The target was the bleomycin resistance protein from Rhodospirillales.

Target sequence: MARILSLRAELPSPDLDLSLPFYERLGFQVEGRHGDGFALLEREGWILHLWRTDDPALCRASSVYLQVDDVDGFHAAALAAGVKPFRGPPADRSWGMREVYYLDPAGCLLKVGQDADEDATDRD

Starting binder sequence: SEEEVRREMQELTEDLIDNVREYPGIYSPEDRIAQFQQYAQAEAEERGGVSEELYQENLARFKEALQ

All structures and binding changes described here were predicted computationally, not observed experimentally.

The first candidate changed binder Glu22 to Asp and Asp31 to Tyr. Glu22 had formed a salt bridge with target Arg25, and Asp31 had rested against target Pro56. The modelled interface deteriorated sharply. The binder could not be placed reliably, so no contacts explained the loss.

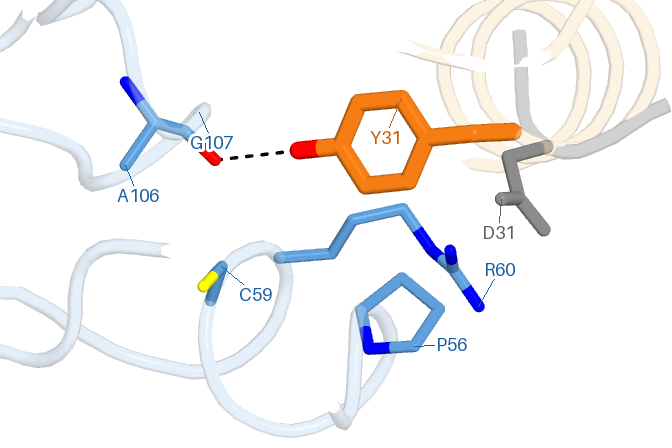
Binder Asp31 to Tyr near target Pro56 and Arg60, with the old side chain gray, the new one orange and target residues blue. Only one of the repeated predictions is pictured each time, with dashes for its possible hydrogen bonds; only those that persist from model to model count as bonds in the text.

The second candidate combined Glu11 to Asp, Ile26 to Phe and Gln35 to Asp. Glu11 had contacted target Arg87 and Gly88, loop residue Ile26 target Pro14, Leu18 and Pro105, and Gln35 target Arg60. A large deterioration followed. Phe26 additionally reached target Ala106 and Asp35 paired with Arg60, but Asp11 lost steady contact, probably because it was too short.

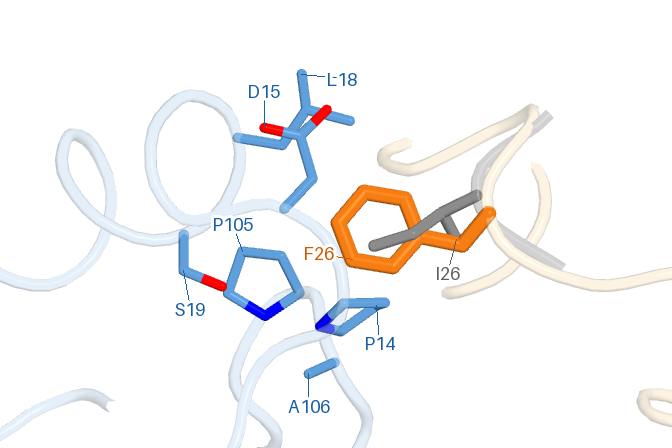
Binder Ile26 to Phe near target Pro14, Leu18 and Pro105.

Gln35 to Asp, beside target Arg60, was next paired with Glu43 to Gln, which replaced a salt-bridge partner of target Arg87. The modelled interface again deteriorated greatly. Asp35 bridged to Arg60 and Gln43 hydrogen-bonded to Arg87, but binder Gln38 lost a hydrogen bond to Arg60 and binder Glu8 its bridge to Arg87. The new charge pair may have disturbed existing interactions.

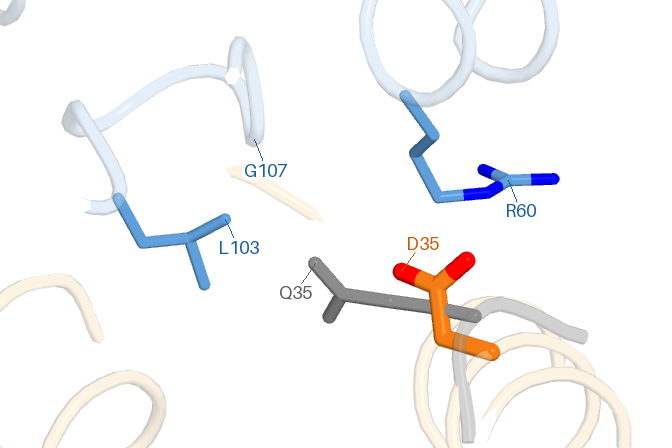
Binder Gln35 to Asp near target Arg60, Leu103 and Gly107.

Another candidate changed Glu43 to Met, removing the same partner of target Arg87, and Glu46 to Gly, at a position without lasting contact. The modelled interface held roughly level. Neither new residue engaged the target, but binder Arg47 no longer lay near Arg87, and reduced repulsion may have offset the lost bridge.

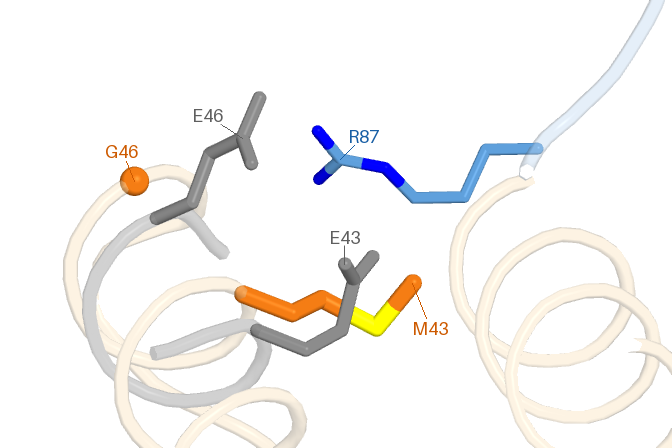
Binder Glu43 to Met and Glu46 to Gly, with target Arg87.

Still on the starting design, Glu8 to Ala removed another bridge to target Arg87, while Ile26 to Leu altered the residue lying on target Pro14, Leu18 and Pro105. The modelled interface improved, and this candidate became the running best. Leu26 kept only Pro14, while binder Tyr23 reached Leu18. Binder Glu46 now paired with Arg87, and binder Arg47 was no longer close to it. Other residues thus appeared to take over the vacated contacts, although neither mutation could be credited alone.

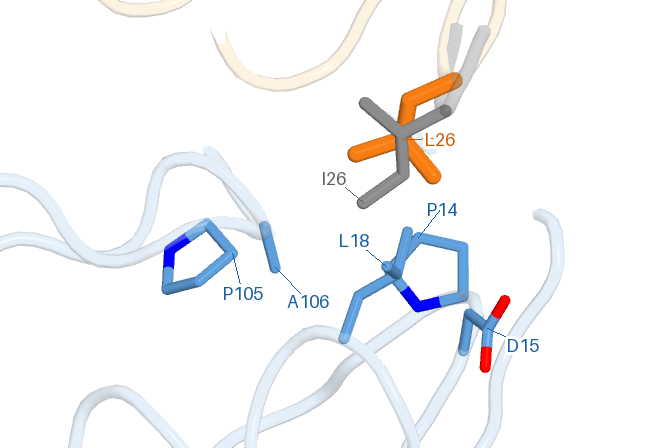
Binder Ile26 to Leu near target Pro14, Leu18 and Pro105.

Leu16 to Phe and Tyr23 to Phe followed. Leu16 had touched target Phe86, and Tyr23 target Leu18 and Pro105. The modelled interface deteriorated markedly. Phe16 reached target Leu103 as binder Asn19 lost it, Phe23 lost Leu18, and binder Glu11 no longer lay against target Arg87. Added bulk at position 16 may have shifted the first helix.

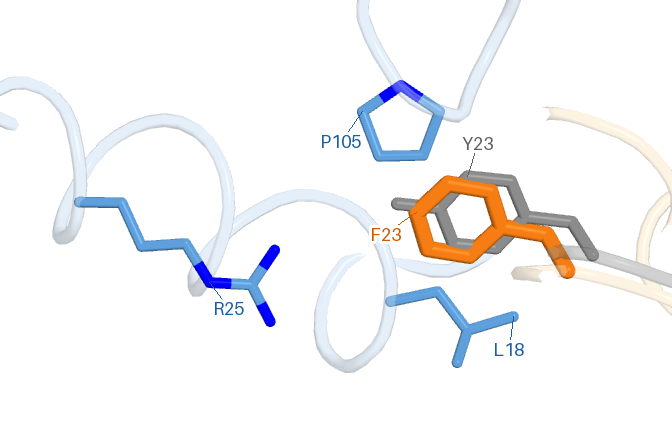
Binder Tyr23 to Phe near target Leu18, Arg25 and Pro105.

The next candidate carried Asn19 to Asp, Leu26 to Met and Tyr39 to Pro. On the target, Asn19 had touched Leu103, Leu26 had met Pro14, and Tyr39 had covered Phe86 and Leu103. The deterioration was severe. Asp19 retained its contact and Met26 spread further, but Pro39 made no steady contact. Proline removed an aromatic surface and probably strained the second helix, since it cannot donate a backbone hydrogen bond.

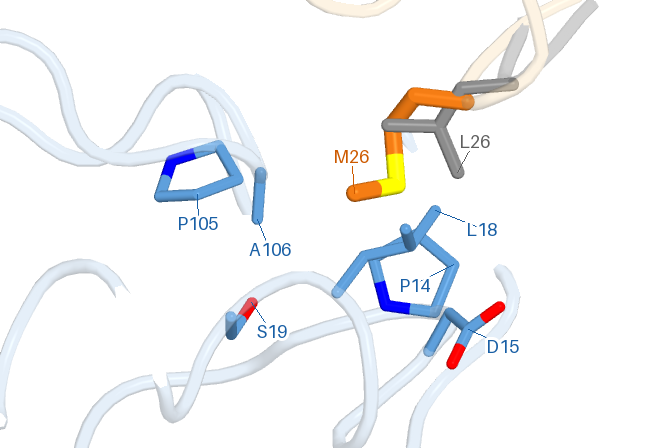
Binder Leu26 to Met near target Pro14, Leu18 and Ala106.

Tyr27 to Pro was then combined with Gln35 to Asn. Tyr27 had nestled against target Pro14, Pro56 and Ala106, hydrogen-bonding to the Ala106 backbone, whereas Gln35 had only grazed target Arg60, Leu103 and Gly107. The modelled interface deteriorated steeply, and no dependable binding arrangement emerged. Loss of the well-connected tyrosine seemed the likelier cause.

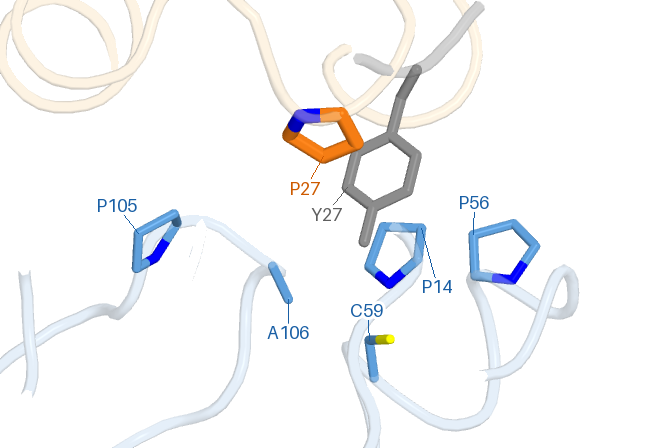
Binder Tyr27 to Pro near target Pro14, Pro56 and Ala106.

Leu12 to Phe, Leu26 to Phe and Tyr27 to Phe came together. Leu12 had lain on target Phe86 and Arg87, and both loop residues on target Pro14, with Tyr27 also holding target Pro56 and Ala106. Once more the modelled interface deteriorated greatly. Phe26 broadened its contacts, but Phe12 lost Arg87, and Phe27 lost Pro14 and the backbone hydrogen bond. The missing hydroxyl plausibly contributed.

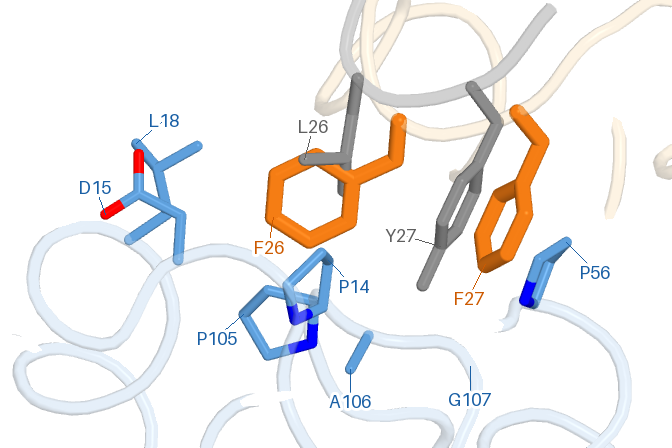
Binder Leu26 to Phe and Tyr27 to Phe near target Pro14, Pro56 and Ala106.

Glu11 to Lys and Glu43 to Ala replaced acids that had both contacted target Arg87, with Glu11 also bonding to the target Gly88 backbone. The modelled interface was essentially unchanged. Lys11 stayed against Arg87 without that bond, Ala43 merely brushed Arg87, and binder Tyr39 gained a hydrogen bond to the target Gly107 backbone. Neither acid appeared indispensable.

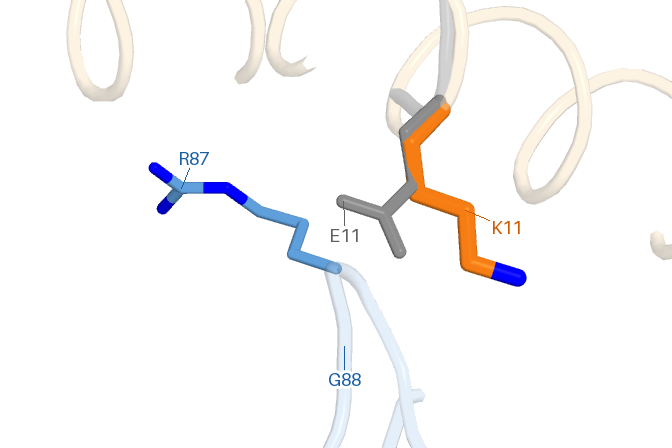
Binder Glu11 to Lys near target Arg87 and Gly88.

Glu11 to Gln, at the same site by target Arg87 and Gly88, accompanied Asn19 to Val, beside target Leu103. This pair improved the modelled interface and entered the running best. Gln11 kept only the Arg87 contact, Val19 scarcely reached Leu103, and binder Asp31 gained a salt bridge to target Arg60. Contacts at the mutated positions did not explain the gain.

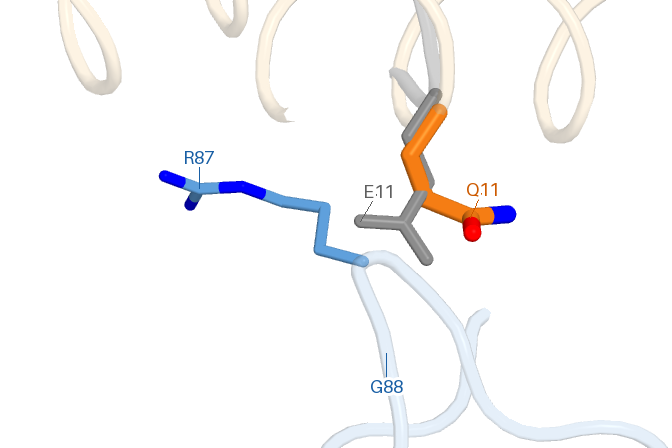
Binder Glu11 to Gln near target Arg87 and Gly88.

Asp18 to Glu and Tyr39 to Phe altered, respectively, a salt-bridge partner of target Lys84 and the ring on target Phe86 and Leu103. Little changed in the modelled interface, and the running best stood. Both residues kept those contacts, although binder Asp31 lost its bridge. The hydroxyl at position 39 seemed unnecessary.

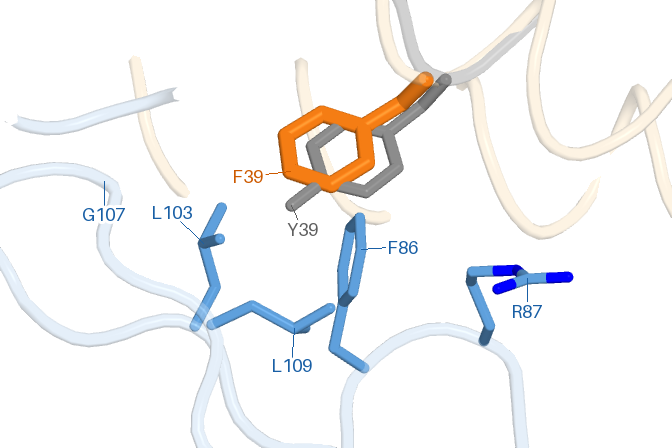
Binder Tyr39 to Phe near target Phe86 and Leu103.

A further candidate introduced Tyr27 to Ile, Ala34 to Trp and Tyr39 to Val. Tyr27 had held target Pro14, Pro56 and Ala106, Ala34 had skimmed target Arg60, and Tyr39 had covered target Phe86 and Leu103. The modelled interface deteriorated heavily. The binder's placement became uncertain, perhaps because short, branched side chains could not replace the rings.

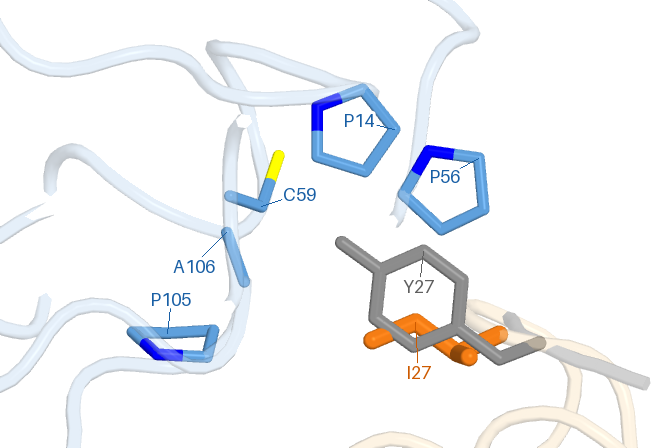
Binder Tyr27 to Ile near target Pro14, Pro56 and Ala106.

Next came Val19 to His, Pro29 to Asp and Tyr39 to Trp. Val19 had hardly met target Leu103, Pro29 had lacked steady contact, and Tyr39 had rested on target Phe86 and Leu103. The modelled interface improved, and all three mutations joined the running best. His19 lay against target Leu103 and Pro105 and hydrogen-bonded to the target backbone at Asp104 and Pro105. Trp39 spanned target Phe86, Arg87 and Leu109, while Asp29 remained unengaged. A polar ring suits exposed backbone and a broad indole suits a nonpolar patch, so both probably helped, although neither was tested alone.

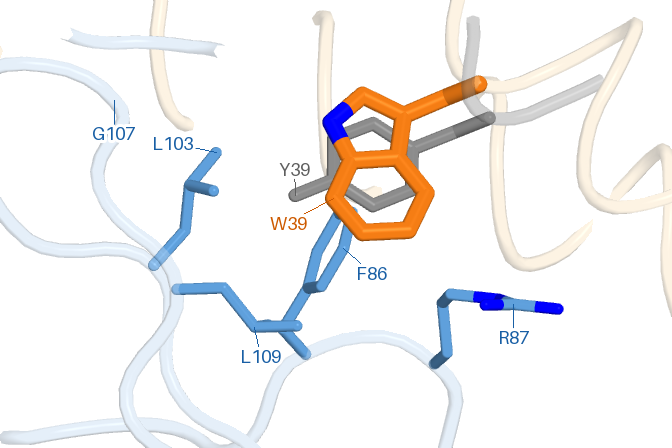
Binder Tyr39 to Trp near target Phe86, Arg87 and Leu109.

Leu12 to Phe and Leu16 to Ile changed residues that had both pressed on target Phe86, with Leu12 also touching target Arg87. The result was a large deterioration. Those contacts persisted, but binder Trp39 exchanged target Arg87 and Leu109 for target Arg60, Leu103 and Gly107. Reshaping the leucines may have pushed the indole out of position.

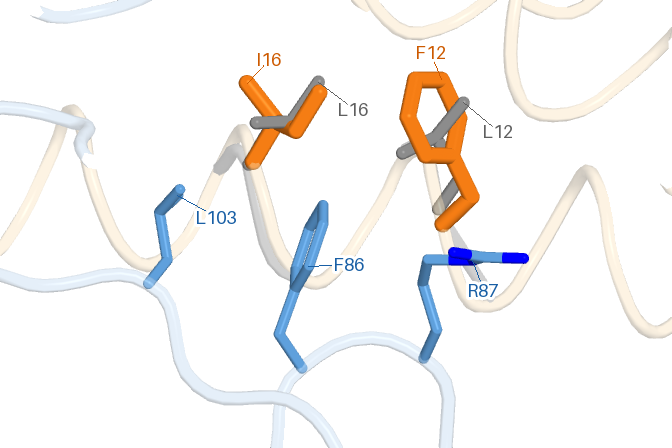
Binder Leu12 to Phe and Leu16 to Ile near target Phe86, Arg87 and Leu103.

Binder Asp15 to Met was paired with Leu26 to Tyr. Asp15 had touched target Phe86 and hydrogen-bonded to the target Arg87 backbone, and Leu26 had touched target Pro14. The modelled interface deteriorated strongly. Tyr26 added target Leu18 and a hydrogen bond to the target's own Asp15, but Met15 kept only Phe86, and binder Gln11 lost Arg87. Losing the backbone bond may have outweighed the loop's new contacts.

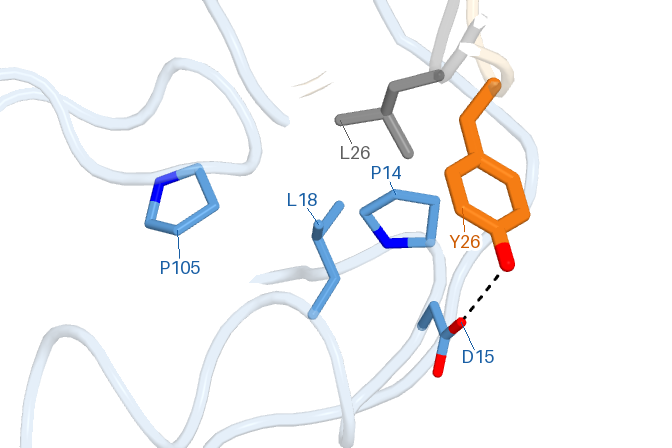
Binder Leu26 to Tyr near target Pro14, Asp15 and Leu18.

The best design overall carried Glu8 to Ala, Glu11 to Gln, Asn19 to His, Ile26 to Leu, Pro29 to Asp and Tyr39 to Trp. Its modelled interface was greatly improved over the start and was predicted with confidence.

Final binder sequence: SEEEVRRAMQQLTEDLIDHVREYPGLYSDEDRIAQFQQWAQAEAEERGGVSEELYQENLARFKEALQ

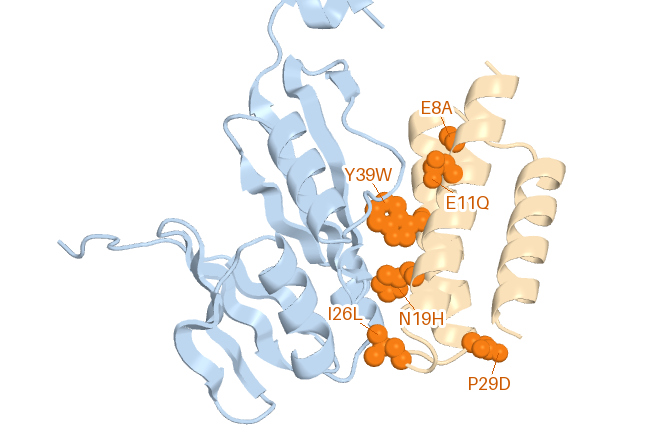
The final complex, with the target pale blue, the binder pale orange and side chains differing from the start as orange spheres.

Because mutations always came in groups, preferences at single positions remained inferences. The predictions favored a binder that surrounded target Phe86 with Leu12, Leu16 and an aromatic residue at 39, Trp in the best design. They also favored hydrogen bonds to the target backbone from binder Asp15, His19 and Tyr27. Around these, binder Gln38 engaged target Arg60, an acid at 18 met target Lys84, and Glu43 and Glu46 met target Arg87, although Glu43 appeared replaceable. They disfavored candidates that replaced Tyr27, removed the ring at 39, reshaped Leu12 or Leu16, or put Asp at 35. At binder position 26 they favored Leu, since Phe, Met and Tyr touched more of the target but appeared only in candidates whose modelled interface deteriorated.